Scientist: The target is a DUF86 domain-containing protein from Methanoplanus, with this sequence: MGTEYDRTFTILSNIKKYYREYEEITGEGGIPKRDEVLRYHSVSMILFTLMNLSFELGEEIISIKKLEIPRSYRDIFNVLSNAGLISEDLKGKMSSFVFYRNQLAHQYATFDEADLGIISENIDSLCDFVSLMAEIIAEDN

The starting nanobody is: QVQLVESGGGLVQAGGSLRLSCAASGSTSSAILTGWYRQAPGKQRELVAAINFLGGPIYADSVKGRFTLSRDNAKNTVYLQMNSLKPEDTAVYYCNVFMGKNYWGQGTQVTVSS

Predicted starting complex, target first:
Amino acid sequence: MGTEYDRTFTILSNIKKYYREYEEITGEGGIPKRDEVLRYHSVSMILFTLMNLSFELGEEIISIKKLEIPRSYRDIFNVLSNAGLISEDLKGKMSSFVFYRNQLAHQYATFDEADLGIISENIDSLCDFVSLMAEIIAEDN
Amino acid sequence: QVQLVESGGGLVQAGGSLRLSCAASGSTSSAILTGWYRQAPGKQRELVAAINFLGGPIYADSVKGRFTLSRDNAKNTVYLQMNSLKPEDTAVYYCNVFMGKNYWGQGTQVTVSS
């Protein structure tokens, strides 16, 4: 029997899967350069997917907690911060991922390994956000 | 279904150590969080330590540096090493696995005397 949290469990499971794939690809060779065609596009798509799933997780928490409906991806984190569910510092870090997610979605031809490097250097903040949402889900169940 | 059995609680003097164990029966491969909560009389149950869905540890601020979480996958067992115990650590400690819903152990009493 499904619960209002069933979708969040699916999202978390997928984040876990893609994060492990990210670690497998980057663990030995680091961040790929553009001329490493298979690794570069795989890591780019994995990071794109991880950012989208993290934003969706935030949206699901907002819906479950009956908070104000966000107007944009960036607004997800404003709503969560105003509700006291994430810190101002984490809000700022997650907002920067919205920028890179939009570059991947709309400006992929100019996206490069320097941009990948920045995402990778800050991936811990994405993981912190997801872990905090998982704690909220666990406590509510 | 998963069943959780805690052991290792007891009475200890301040500054002492205890090691809690939580053995799980059944698969926990889909767990989102695995760890320990505690509840002192008149207080809300609080997270003490957990292994998050990426395998990294989470610790409550009040126990950082004193408690260490570890896991033995072969035995399907999670451990909480509690060092430098304080009277404020007195509580019932519950093992928890979150995977689709929360699974709880029966709790084990930890009492820290001054």

Colleague: All the structures and changes in binding here are computed, not measured.

Scientist: With residues numbered sequentially along each chain, what does Phe98→Lys/Asn102→Lys in the nanobody's CDR3 do?

Colleague: It is predicted to impair binding. The loop trades an aromatic ring and a neutral amide for two positive charges. Neither the start nor the variant can be placed reliably on the target, so contacts offer no explanation. The start remains our reference, the best design so far.

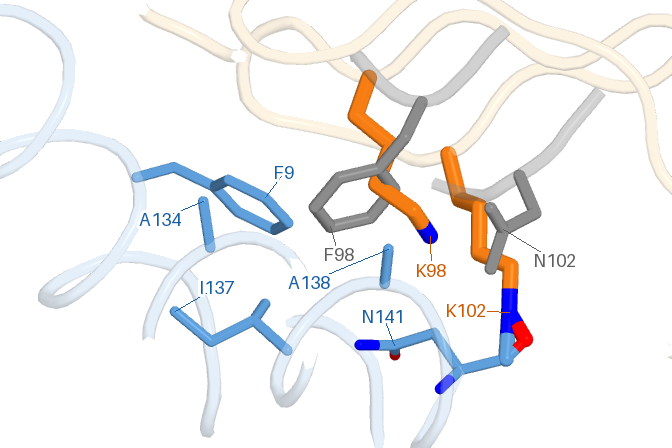
Phe98→Lys/Asn102→Lys is shown with target Phe9, Ile137, Ala138 and Asn141, with old side chains gray, new ones orange and target residues blue. In every panel, a dashed line is a polar contact in that particular model; the description keeps to bonds found in a majority of the models.

Scientist: What about Ala31→Trp/Leu54→Gly?

Colleague: That pair is inferior by the score. It adds a large ring to CDR1 and removes a hydrophobic side chain from CDR2. The binding position is still uncertain, so I can't assign the loss to either mutation, and neither is kept.

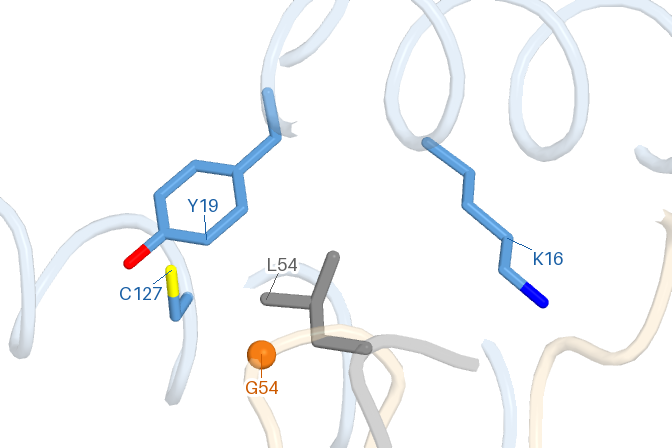
Leu54→Gly is shown with target Lys16, Tyr19 and Cys127.

Scientist: And Pro57→Ile/Gly100→Arg?

Colleague: This variant is more likely to bind, by the model, and becomes the reference. A defined interface now emerges. Arg100 in CDR3 forms a salt bridge with the target's Asp6 and rests against its Phe9, a setting that suits a long side chain with a positive tip. Ile57 in CDR2 makes no consistent contact. Arginine is the more obvious contributor, though replacing proline could also matter by freeing the backbone.

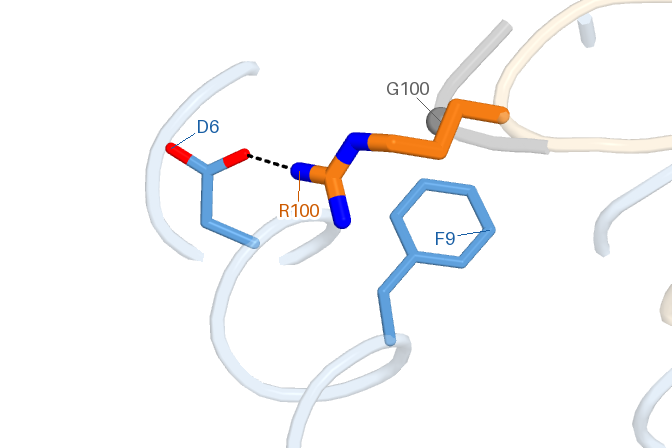
Gly100→Arg is shown with target Asp6 and Phe9.

Scientist: How does Leu33→Trp/Phe53→Asp compare with that reference?

Colleague: It is far inferior by the score, and the model no longer settles on a placement. In the reference, CDR1's Leu33 touches the target's Glu135, while CDR2's Phe53 lies against target Leu12, Ile15, Lys16 and Val130. Aspartate is probably a poor fit for that largely hydrophobic patch, and tryptophan may be too bulky at 33. Both are dropped.

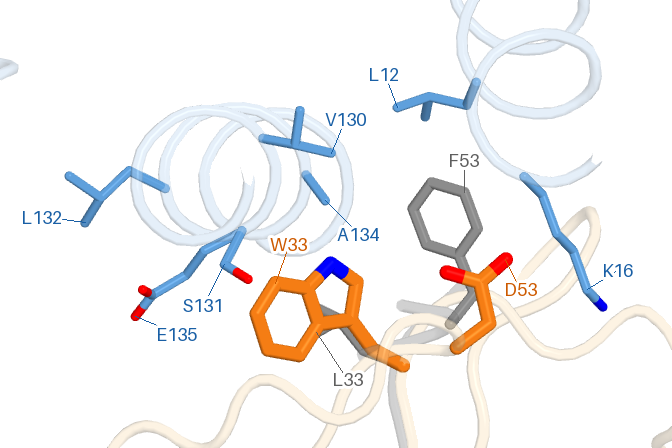
Leu33→Trp/Phe53→Asp is laid onto the earlier design's pose, with target Leu12, Lys16, Val130 and Glu135.

Scientist: What happens with Phe98→Glu/Asn102→Phe?

Colleague: It is predicted to impair binding severely, so the reference stands. The nanobody's Phe98 ordinarily contacts target Phe9, Ile137, Ala138 and Asn141, and its Asn102 hydrogen-bonds to the backbone of the last two. The variant has no reliable pose. It likely suffers from putting a charge on a mostly nonpolar surface, from losing a side chain that can donate hydrogen bonds, or both.

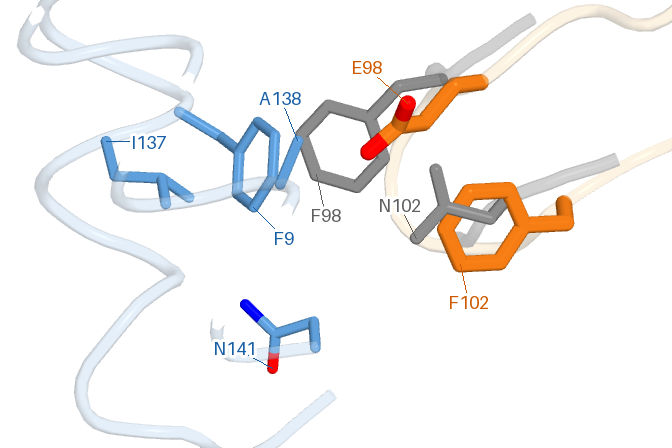
Phe98→Glu/Asn102→Phe is shown with target Phe9, Ile137, Ala138 and Asn141.

Scientist: And Ser29→Gly/Phe98→Met?

Colleague: The model rates it less likely to bind and cannot position it with confidence, so it is set aside. Ser29 in CDR1 hydrogen-bonds to the target's Lys16 through its backbone. Glycine could do that too, but may loosen the loop. Methionine keeps position 98 hydrophobic, yet lacks the flat, rigid ring that may be needed beside the target's Phe9.

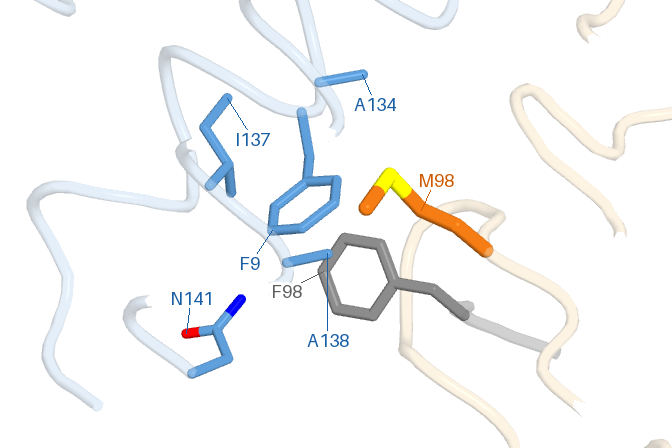
Phe98→Met is shown with target Phe9, Ile137, Ala138 and Asn141.

Scientist: What does Ser30→Asp/Asn102→His give?

Colleague: It is predicted to improve binding greatly, and both mutations enter the reference. The nanobody's His102 retains the hydrogen bond to the backbone of target Ala138 and adds packing against that residue, while giving up the bond to Asn141. A ring that can also donate a hydrogen bond seems to suit this spot. CDR1 position 30 has no lasting contact before or after, and the nanobody's Asn52 loses its packing against target Ser131. These contacts don't fully explain so large a gain.

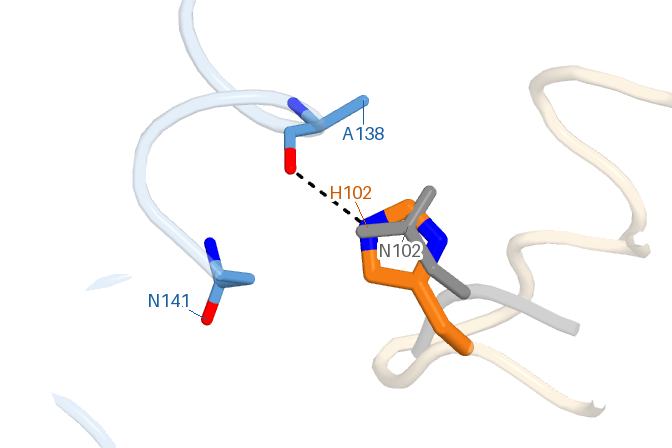
Asn102→His is shown with target Ala138 and Asn141.

Scientist: How does Ser29→Lys/Phe53→Arg fare?

Colleague: It is much less likely to bind, by the model, and is discarded. No dependable pose remains. The original side chains at both positions belong to residues that contact the target's Lys16, so the new positive charges may be repelled there. Arginine also seems a poor substitute for phenylalanine against target Leu12, Ile15 and Val130.

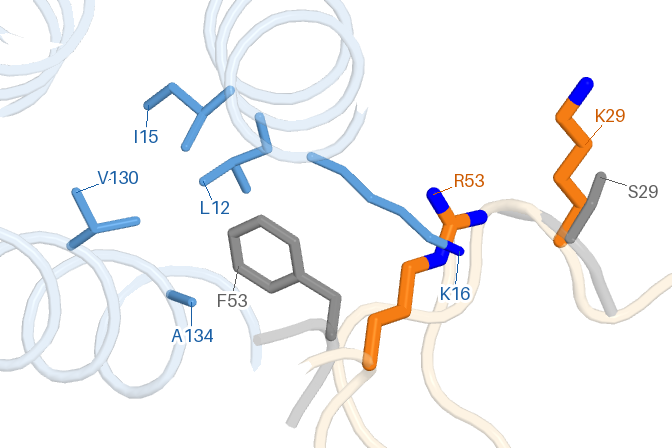
Phe53→Arg/Ser29→Lys is laid onto the earlier design's pose, with target Leu12, Ile15, Lys16 and Val130.

Scientist: What about Ile32→Val/Ile58→Pro?

Colleague: By the score it is inferior, and the reference holds. In CDR1, Val32 reaches the same target residues as isoleucine, Phe9, Leu12 and Ala134, though with one carbon fewer it may fill the space less well. In CDR2, Ile58 leans on the target's Glu135, which proline only grazes. Proline also constrains the backbone, so either mutation could carry the cost.

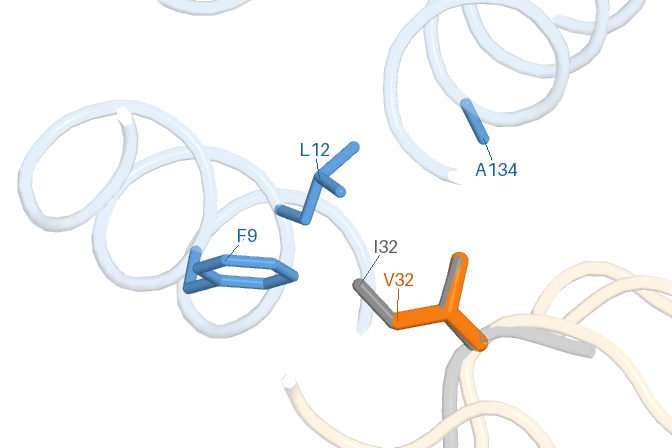
Ile32→Val is shown with target Phe9, Leu12 and Ala134.

Scientist: And Leu54→Trp/Arg100→Met?

Colleague: This step is predicted to impair binding and isn't carried forward. The nanobody's Leu54 sits against target Tyr19, Cys127 and Val130. Tryptophan keeps those contacts, adds Ile15 and Ser131, and hydrogen-bonds to the Cys127 backbone. But the nanobody's Ser29 and Asn52 lose their hydrogen bonds to target Lys16 and Ser131, and its Phe53 leaves Ile15. Met100 still touches target Phe9 but cannot form the salt bridge with Asp6. A larger footprint at one position apparently doesn't repay those losses.

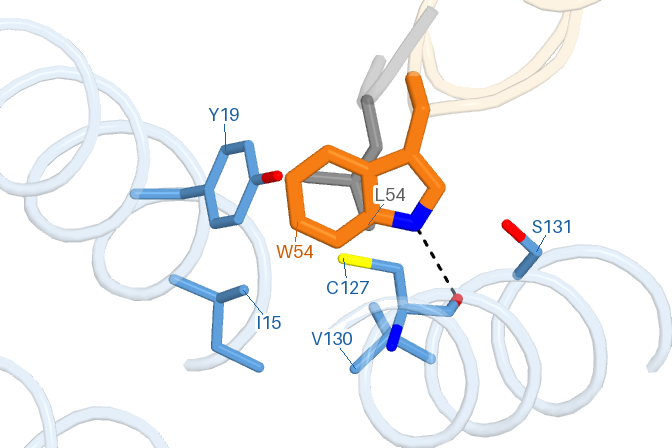
Leu54→Trp is shown with target Ile15, Tyr19, Cys127, Val130 and Ser131.

Scientist: What comes of Leu33→Lys/Leu54→His?

Colleague: The pair is far inferior by the score, so both leucines stay. In this reference Leu33 only brushes the target's Ala138, and lysine finds no stable partner. His54 keeps target Tyr19 and Cys127 and hydrogen-bonds to Ser131, but loses Val130. The nanobody's Ala31 gains a backbone bond to target Lys16, while its Asn52, Phe53 and Ile58 lose contact with Ser131, Leu12 and Glu135, respectively. I infer that the more polar side chains unsettle the surrounding fit.

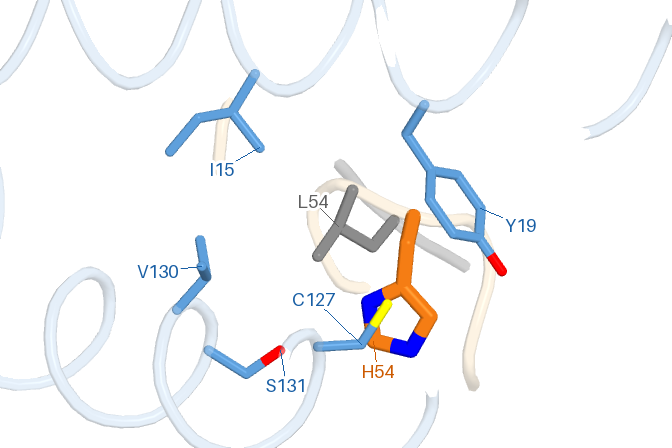
Leu54→His is shown with target Tyr19, Cys127, Val130 and Ser131.

Scientist: And Leu33→Ile/Ile58→Lys?

Colleague: It is superior by the score, making it the new reference. Both positions now engage the target's Glu135. Ile33 packs against it, where leucine only skimmed Ala138, and Lys58 replaces simple packing with a salt bridge. Glutamate offers both a short hydrocarbon stem and a negative tip, so the two mutations look complementary, though their shares can't be separated.

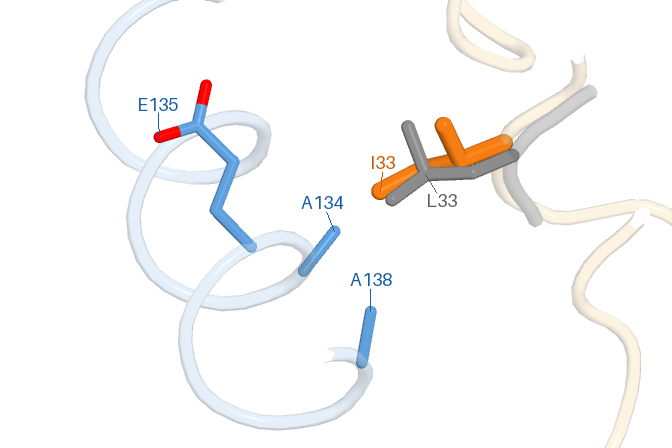
Leu33→Ile is shown with target Ala134, Glu135 and Ala138.

Scientist: What does Asn52→Tyr/Lys58→His do in CDR2?

Colleague: It is predicted to leave binding about unchanged, so the reference is retained. Tyr52 gives up asparagine's hydrogen bond to target Ser131, but lies against Ser131 and Glu135 and hydrogen-bonds to the glutamate. His58 loses the salt bridge and has no regular contact. The nanobody's Ile33 and Leu54 also pick up target Ala134 and Ile15, respectively. Gains and losses plausibly cancel, suggesting more than one way to satisfy Glu135.

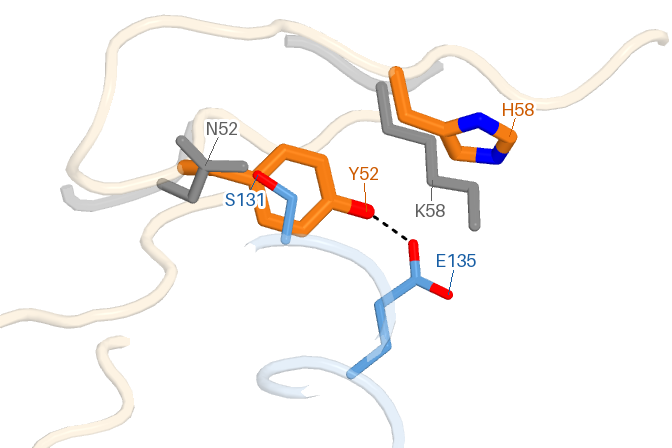
Asn52→Tyr/Lys58→His is shown with target Ser131 and Glu135.

Scientist: How about Phe53→Tyr/Phe98→Leu?

Colleague: By the model, it is far less likely to bind, and neither mutation is kept. The nanobody shifts on the target. Tyr53 hydrogen-bonds to the backbone of target Leu12 and touches Leu12, Lys16 and Ser131, but leaves Ile15 and Val130. Leu98 retains only target Ala138. The nanobody's Ile32 slides from Phe9 and Leu12 to Ala134 and Glu135, and although its Asn52 gains packing on Ser131, its Lys58 salt bridge breaks. Even conservative substitutions seem able to dislodge these hydrophobic anchors.

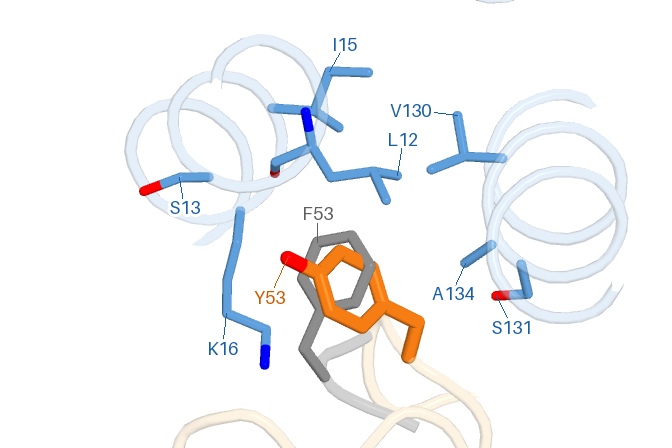
Phe53→Tyr is shown with target Leu12, Ile15, Lys16, Val130 and Ser131.

Scientist: And Phe53→Thr/Leu54→Arg?

Colleague: It is predicted to impair binding sharply and is dropped, with its placement left uncertain. These CDR2 neighbors normally cover a continuous target patch that includes Leu12, Ile15, Tyr19, Cys127 and Val130. Threonine is probably too small and polar to replace the ring, and arginine brings a charge to a mostly hydrophobic surface.

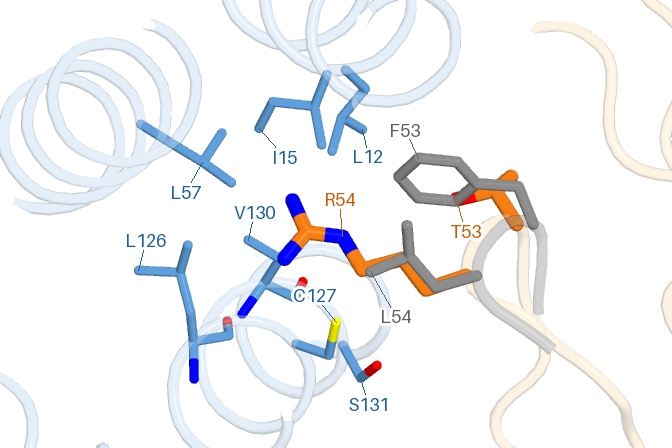
Leu54→Arg/Phe53→Thr is laid onto the earlier design's pose, with target Leu12, Ile15, Cys127 and Val130.

Scientist: What about Ser29→Asp/Leu54→Lys?

Colleague: That variant is inferior by the score, leaving the reference in place. Asp29 preserves the backbone bond to target Lys16. Lys54 touches target Tyr19 and Cys127 but, like histidine, misses Val130. The nanobody's Asp30 and Ala31 gain hydrogen bonds to target Ser13 and Lys16, while its Phe53 moves off Leu12 and Lys16 and onto Tyr19. The added polar contacts apparently don't offset the disturbed packing.

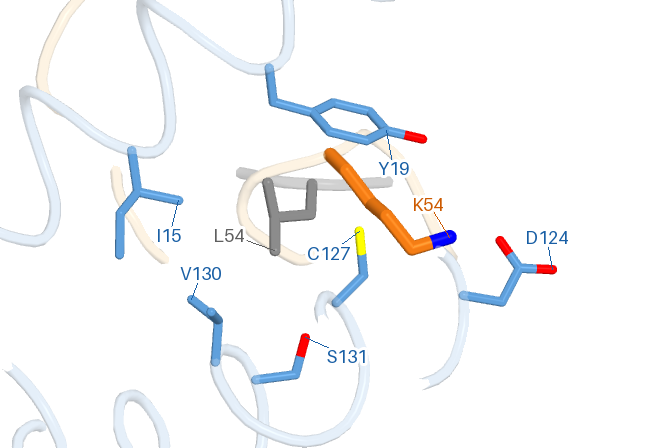
Leu54→Lys is shown with target Tyr19, Cys127 and Val130.

Scientist: And Ser29→Thr/Ile33→Val?

Colleague: The model finds it less likely to bind, so it isn't adopted. Thr29 keeps the backbone bond to target Lys16. Val33 loses isoleucine's contact with target Glu135 and makes only glancing contact with Ala138, while the nanobody's Ile32 gains Ala134. Valine may simply be too short, though a cost from threonine can't be excluded.

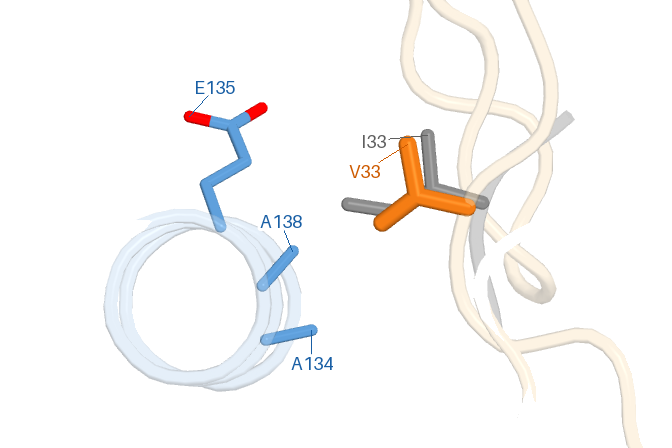
Ile33→Val is shown with target Ala134, Glu135 and Ala138.

Scientist: Which design is best overall?

Colleague: The reference carrying Ser30→Asp/Leu33→Ile/Pro57→Ile/Ile58→Lys/Gly100→Arg/Asn102→His. It is far superior to the start by the score and has a confidently predicted interface. Its sequence is: QVQLVESGGGLVQAGGSLRLSCAASGSTSDAIITGWYRQAPGKQRELVAAINFLGGIKYADSVKGRFTLSRDNAKNTVYLQMNSLKPEDTAVYYCNVFMRKHYWGQGTQVTVSS

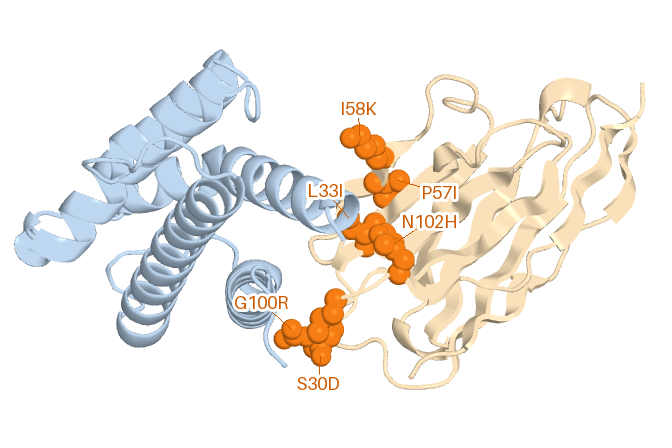
The whole final complex is shown with the target pale blue, the nanobody pale orange and side chains that differ from the start as orange spheres.

Scientist: So what does this target want from a binder?

Colleague: The predictions favor hydrophobic coverage of its helical surface. That means Phe53 against target Leu12, Ile15, Lys16 and Val130, Leu54 against Tyr19, Cys127 and Val130, Ile32 against Phe9 and Leu12, and Phe98 against Phe9, Ile137, Ala138 and Asn141.

Around that core, they favor positive side chains facing the target's acids: Arg100 at Asp6, and Lys58 at Glu135 with Ile33 alongside. Tyr52 with His58 is a comparable alternative there. Hydrogen bonds complete the fit, from Asn52 to target Ser131, His102 to the Ala138 backbone, and the Ser29 backbone to Lys16.

Every mutation comes in a pair, so individual preferences are inferences. Still, the predictions argue against replacing either phenylalanine, putting charge or extra bulk at 54, shortening the isoleucines at 32 and 33, or accepting new hydrogen bonds at the expense of hydrophobic packing.